Interviewer: The target is a DUF2200 domain-containing protein from Porcincola intestinalis: MARQSIFDMRVSKIYPLLLQKVERKGRSKEELDATIEWLTGYDMKQVDQDMTYGDFFSHAPAMNPRAELIKGKVCGVQVETIEDPIMQKIRWLDKLVDELSKGKPLDKVLR

The starting nanobody, numbered sequentially, is: QVQLQESGGGLVQAGGSLRLSCAASGNIIKRSMMGWYRQAPGKEREFVAAITRSGSTFYADSVKGRFTISRDNAKNTVYLQMNSLKPEDTAVYYCASLTFGYWGQGTQVTVSS

Structure prediction before any mutation:
Amino acid sequence: MARQSIFDMRVSKIYPLLLQKVERKGRSKEELDATIEWLTGYDMKQVDQDMTYGDFFSHAPAMNPRAELIKGKVCGVQVETIEDPIMQKIRWLDKLVDELSKGKPLDKVLR
Amino acid sequence: QVQLQESGGGLVQAGGSLRLSCAASGNIIKRSMMGWYRQAPGKEREFVAAITRSGSTFYADSVKGRFTISRDNAKNTVYLQMNSLKPEDTAVYYCASLTFGYWGQGTQVTVSS
Repeated sequence: MARQSIFDMRVSKIYPLLLQKVERKGRSKEELDATIEWLTGYDMKQVDQDMTYGDFFSHAPAMNPRAELIKGKVCGVQVETIEDPIMQKIRWLDKLVDELSKGKPLDKVLR
Repeated sequence: QVQLQESGGGLVQAGGSLRLSCAASGNIIKRSMMGWYRQAPGKEREFVAAITRSGSTFYADSVKGRFTISRDNAKNTVYLQMNSLKPEDTAVYYCASLTFGYWGQGTQVTVSS
């Protein structure tokens, strides 16, 4: 039985997991939401969270061109080497969330 | 074409204050996450402050407590109030619409010791 791909998962399922990850380390929902807005242009207070995660990134209103400055590993993958554009956008957010969770100051998380 | 225009830069003594303004045509500021960046000679452009559309604000550690970003959506303007200025704050300051990818031309701030 094939697992549901991350592209087909709903934002409503994934966003709480990202939030839990940063809050366990003392970071705020406001910091996560600003990070998402910086990367994608979304205001999370107004997003339809029933959209799929793939559509979330495919239809992002304004992917930040400075996202190309995001380098390094998350979950064992070097984000700058990812070929699939949507997967790279997903991993860009994963990298920023990892940085928040590890205590990186927001001014260094936002490039 | 939309343009961002900074103003309010200049020469100020250490400990002094300045208020930078950023205005736009096309009513885009209310629809955008806005930021201030700065670039000193020989350095990379660095983040200073940001304000989300919902009004949450964020600051570089080096300016926290001294600088305040704000917006006036009715005037299509964003501000950076800079207090307790130090010589290391000397830079060209850029306003940016992070949502739409527009940048201003920059305004020089020089803080003398």

Designer: Every structure and outcome here is computed, with no experimental confirmation.

Interviewer: After the binder changes S56L and Y59W, how well does it bind?

Designer: Less well, by prediction, so the start stands. In CDR2, S56 only grazes target E30, and Y59 target D107. The variant has no reliable placement, which such faint contacts don't explain.

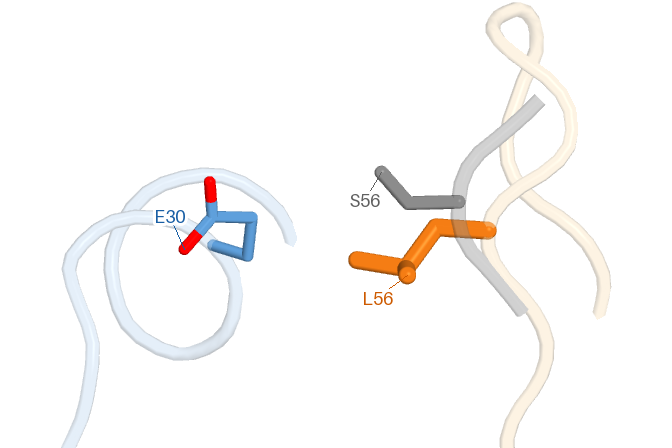
S56L near target E30, with the old side chain gray, the new one orange and target residues blue. In every panel, a dashed line is a polar contact in that particular model; the discussion ignores those that don't recur across predictions.

Interviewer: Does the S54A, S56R variant retain less affinity than the start?

Designer: Yes, far less is predicted. These CDR2 serines brush target K45 and E30. Arginine might seem suited to that glutamate, but no dependable complex emerges.

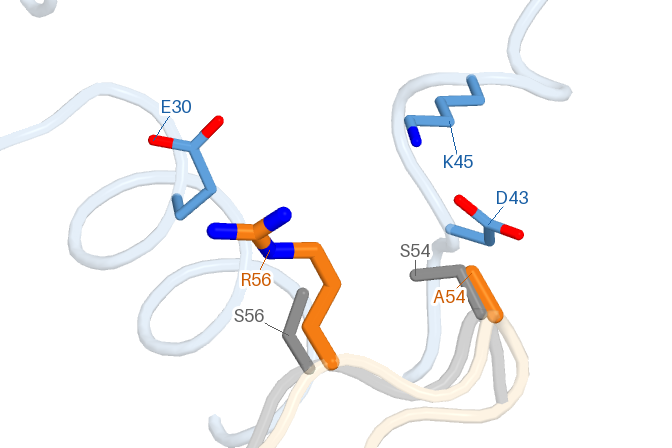
S56R and S54A beside target E30, D43 and K45.

Interviewer: What happens to binding with T52N and T99F?

Designer: It is expected to fall sharply. T52 in CDR2 rests against target A34 and E37, while T99 in CDR3 skims target A62. The new arrangement is uncertain, and neither change can be blamed alone.

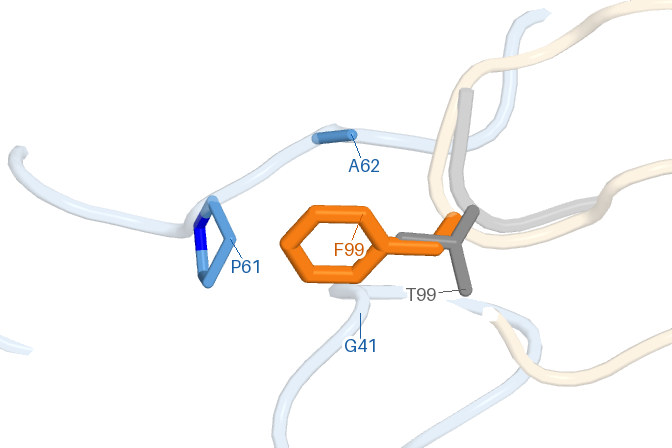
T99F beside target G41, P61 and A62.

Interviewer: After S54N and L98I, how well does it bind?

Designer: Far better, by prediction, and both carry forward. Binder position 54 still just grazes target K45. In CDR3, L98 only brushes target W38 and N64, whereas I98 settles against W38. Its earlier branching may fit the aromatic ring better.

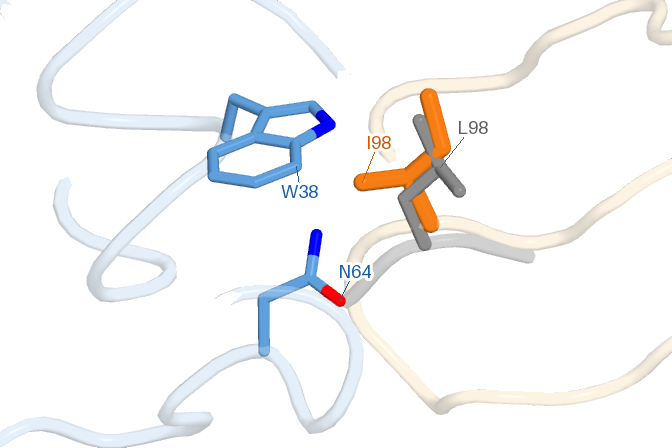
L98I beside target W38 and N64.

Interviewer: With T52L, R53I, S56Y and T99K, does it retain less affinity than the best design so far?

Designer: Yes, far less is predicted, with no trustworthy placement. R53 in CDR2 forms a salt bridge and a backbone hydrogen bond with target E37, and bonds to target G41's backbone. Isoleucine offers no charge or side-chain hydrogen bonds, one possible cause among several.

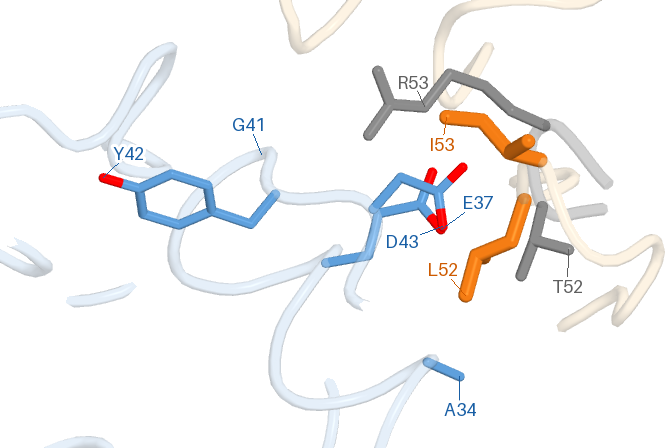
R53I and T52L beside target A34, E37, G41 and D43.

Interviewer: What happens with T99V and F100Y?

Designer: Predicted binding rises, and both are kept. Where T99 skims target A62, V99 nestles against target T40, G41, A62, M63 and N64, perhaps helped by trading a hydroxyl for a methyl. Y100 meets target A62, where F100 has no steady contact, though binder T52 leaves target A34.

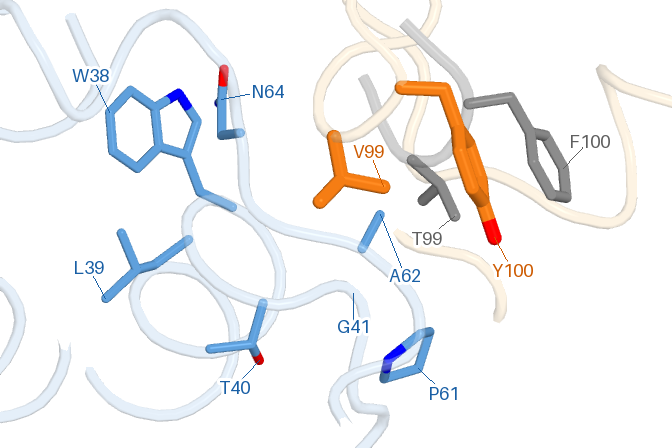
T99V and F100Y beside target T40, G41, A62 and N64.

Interviewer: After R31N and V99T, how well does it bind?

Designer: Less well, by prediction, so both are dropped. Position 31 in CDR1 makes no lasting contact either way. T99 only skims target A62, and binder Y100 loses that residue, so looser CDR3 packing is the likelier cause.

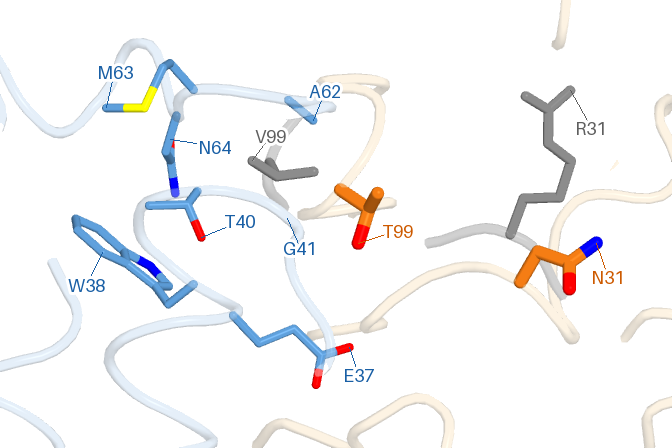
V99T and R31N, with target T40, G41, A62 and N64.

Interviewer: Does the M33L, V99T variant retain less affinity?

Designer: Yes, far less is expected, and its placement is unresolved. M33 in CDR1 lies against target A34, E37 and W38. Flexible methionine may follow that helix better than branched leucine, though V99 is lost too.

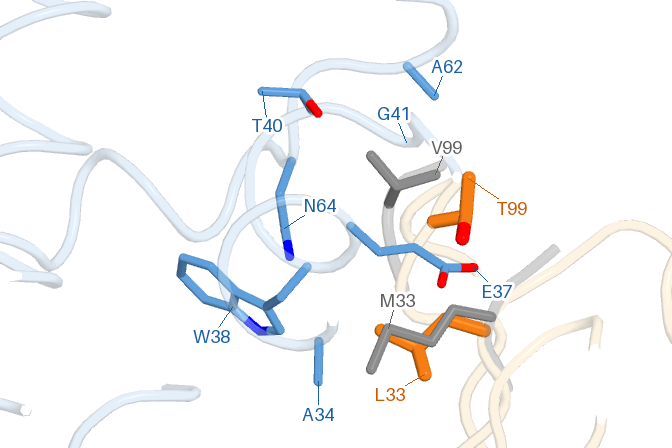
V99T and M33L beside target A34, E37, W38 and A62.

Interviewer: What happens with V99I and G101Y?

Designer: Computed binding drops steeply, leaving no reliable complex. V99 already fits against the target's loops, and G101 in CDR3 grazes target P65. Larger side chains may crowd this region.

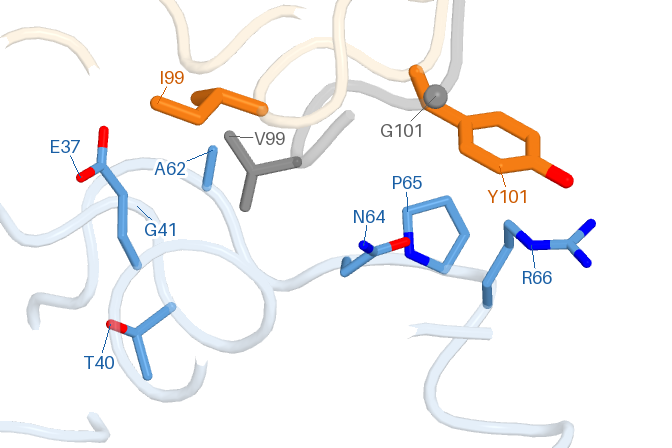
V99I and G101Y beside target G41, A62, P65 and R66.

Interviewer: After T52D, F58V, I98L and V99T, how well does it bind?

Designer: Far less well, by prediction, with no settled arrangement. Aspartate could repel target E37, and valine removes the CDR2 ring covering target E30, E31, A34 and L106. Their effects can't be separated from the CDR3 reversions.

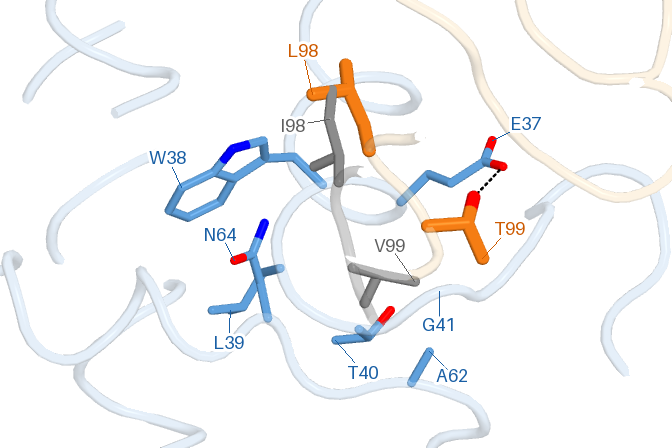
V99T and I98L beside target W38, G41, A62 and N64.

Interviewer: Does the M33F, R53K, V99T, G101N variant retain less affinity?

Designer: Yes, far less is predicted. F33 loses target A34, K53 keeps the hydrogen bonds but loses the salt bridge to target E37, and T99 gives up the loop packing. N101 reaches target P65, but binder framework residues Y37 and F47 lose contacts.

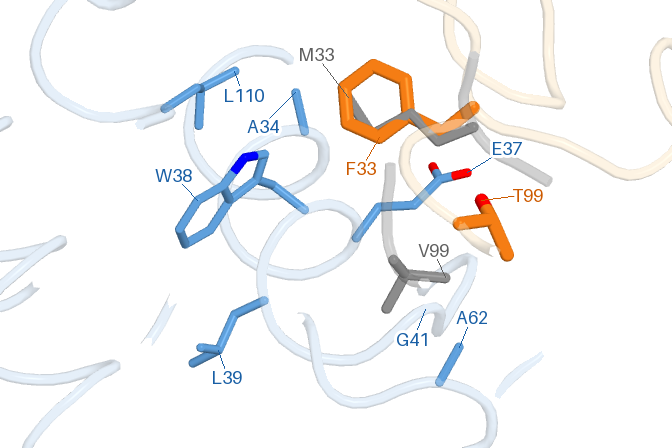
V99T and M33F beside target A34, E37, W38 and A62.

Interviewer: What happens with F58I and G101N?

Designer: Modelled binding falls a long way. I58 keeps target A34 and L106 but loses E30 and E31, suggesting that the ring's breadth matters. N101 leans on target P65, while binder Y37 loses its hydrogen bond to target W38, and binder F47 leaves target L110.

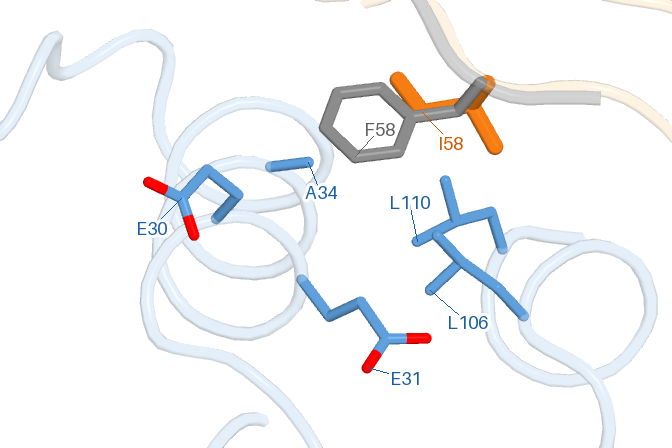
F58I beside target E30, E31, A34 and L106.

Interviewer: After N54S and I98L, how well does it bind?

Designer: Far less well, by prediction. Binder position 54 grazes target D43 and K45 either way. L98 trades packing against target W38 for a backbone hydrogen bond to target N64, and binder Y37 loses its bond to W38. That points toward position 98 without isolating it.

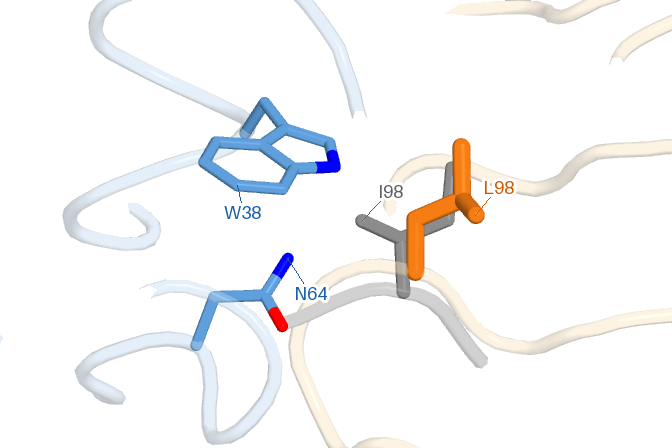
I98L beside target W38 and N64.

Interviewer: Does the T52S, R53D variant retain less affinity?

Designer: Yes, far less is expected, with no dependable placement. Both original residues touch target E37. Serine removes a methyl, and aspartate turns an attractive charge into a probably repulsive one.

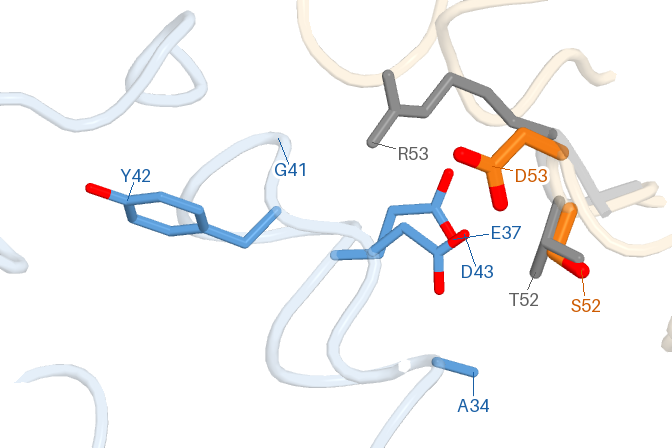
R53D and T52S beside target A34, E37 and G41.

Interviewer: What happens with I98L and V99T?

Designer: Predicted binding drops sharply. L98 still meets target W38, but T99 only brushes target G41 and A62, and the binder framework loses contacts with target W38 and L110. These small swaps may shift how the whole binder sits.

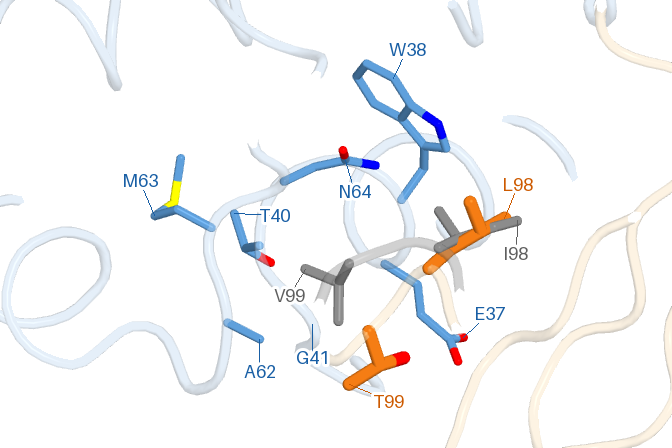
V99T and I98L beside target W38, T40, G41 and A62.

Interviewer: After T52R and Y100F, how well does it bind?

Designer: Far less well, by prediction, and the complex is uncertain. Arginine could complement target E37 but may be too bulky for threonine's place. Y100, which lies against target A62, also loses its hydroxyl.

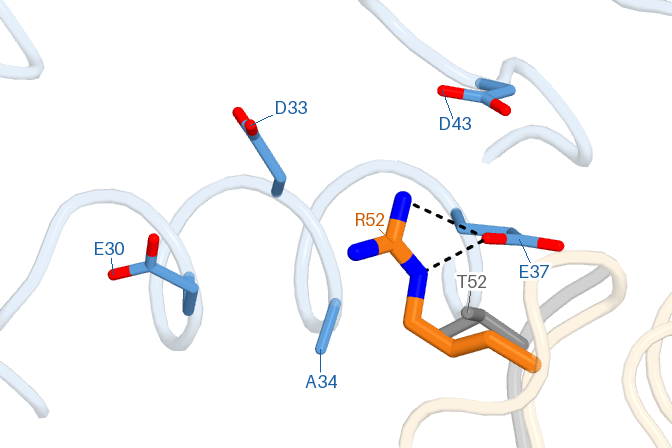
T52R beside target D33, A34 and E37.

Interviewer: Does the R31N, N54S, V99T, G101D variant retain less affinity than the best design so far?

Designer: No, it is predicted to hold more, and all four carry forward. Where G101 grazes target P65, D101 forms a salt bridge with target R66. S54 settles against target K45, N31 makes no steady contact, and T99 loosens the loop packing. Binder Y37 loses its hydrogen bonds, while binder I98 gains a backbone one to target N64. Since R31N with V99T fares worse, the gain presumably comes from the other two changes, most plausibly the new charge pair.

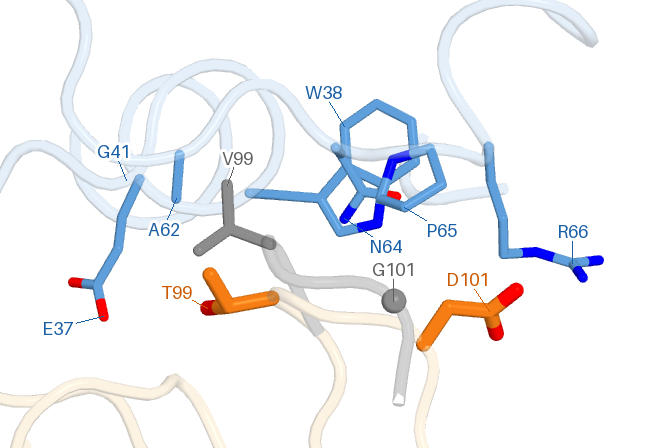
V99T and G101D beside target A62, N64, P65 and R66.

Interviewer: What happens with R53N and D101W?

Designer: Computed binding falls steeply, so neither is kept. N53 retains only the backbone hydrogen bond to target E37, losing the packing there and the bond to target G41. W101 still touches target R66 but cannot pair with its charge.

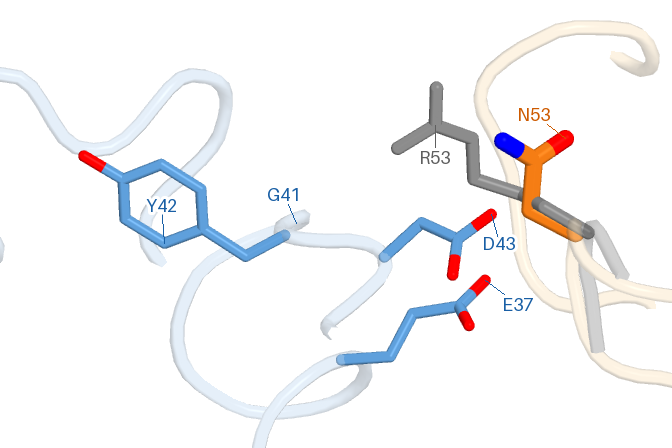
R53N beside target E37 and G41.

Interviewer: Which design is best overall?

Designer: The one differing from the start by R31N, L98I, F100Y and G101D, with far better predicted binding and a confidently modelled interface: QVQLQESGGGLVQAGGSLRLSCAASGNIIKNSMMGWYRQAPGKEREFVAAITRSGSTFYADSVKGRFTISRDNAKNTVYLQMNSLKPEDTAVYYCASITYDYWGQGTQVTVSS

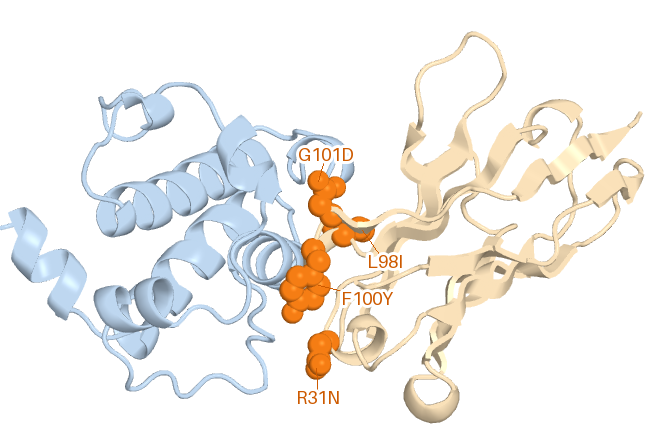
The final complex, with the target pale blue, the binder pale orange and side chains differing from the start as orange spheres.

Interviewer: What does this target want from a binder?

Designer: Along the target helix bearing A34, E37 and W38, the predictions favor a binder with flexible M33, compact T52, long, positive R53 and aromatic F58. In CDR3 they favor branched, hydrophobic I98, aromatic Y100 against target A62, and acidic D101 opposite target R66. Binder position 99 seems to suit a small branched residue: valine packs more closely, though threonine serves alongside D101.

They disfavor bulk at binder positions 52, 56 and 99, acids facing target E37, replacing M33 or R53, and shrinking F58. Because every trial combines changes, each single-position preference remains an inference.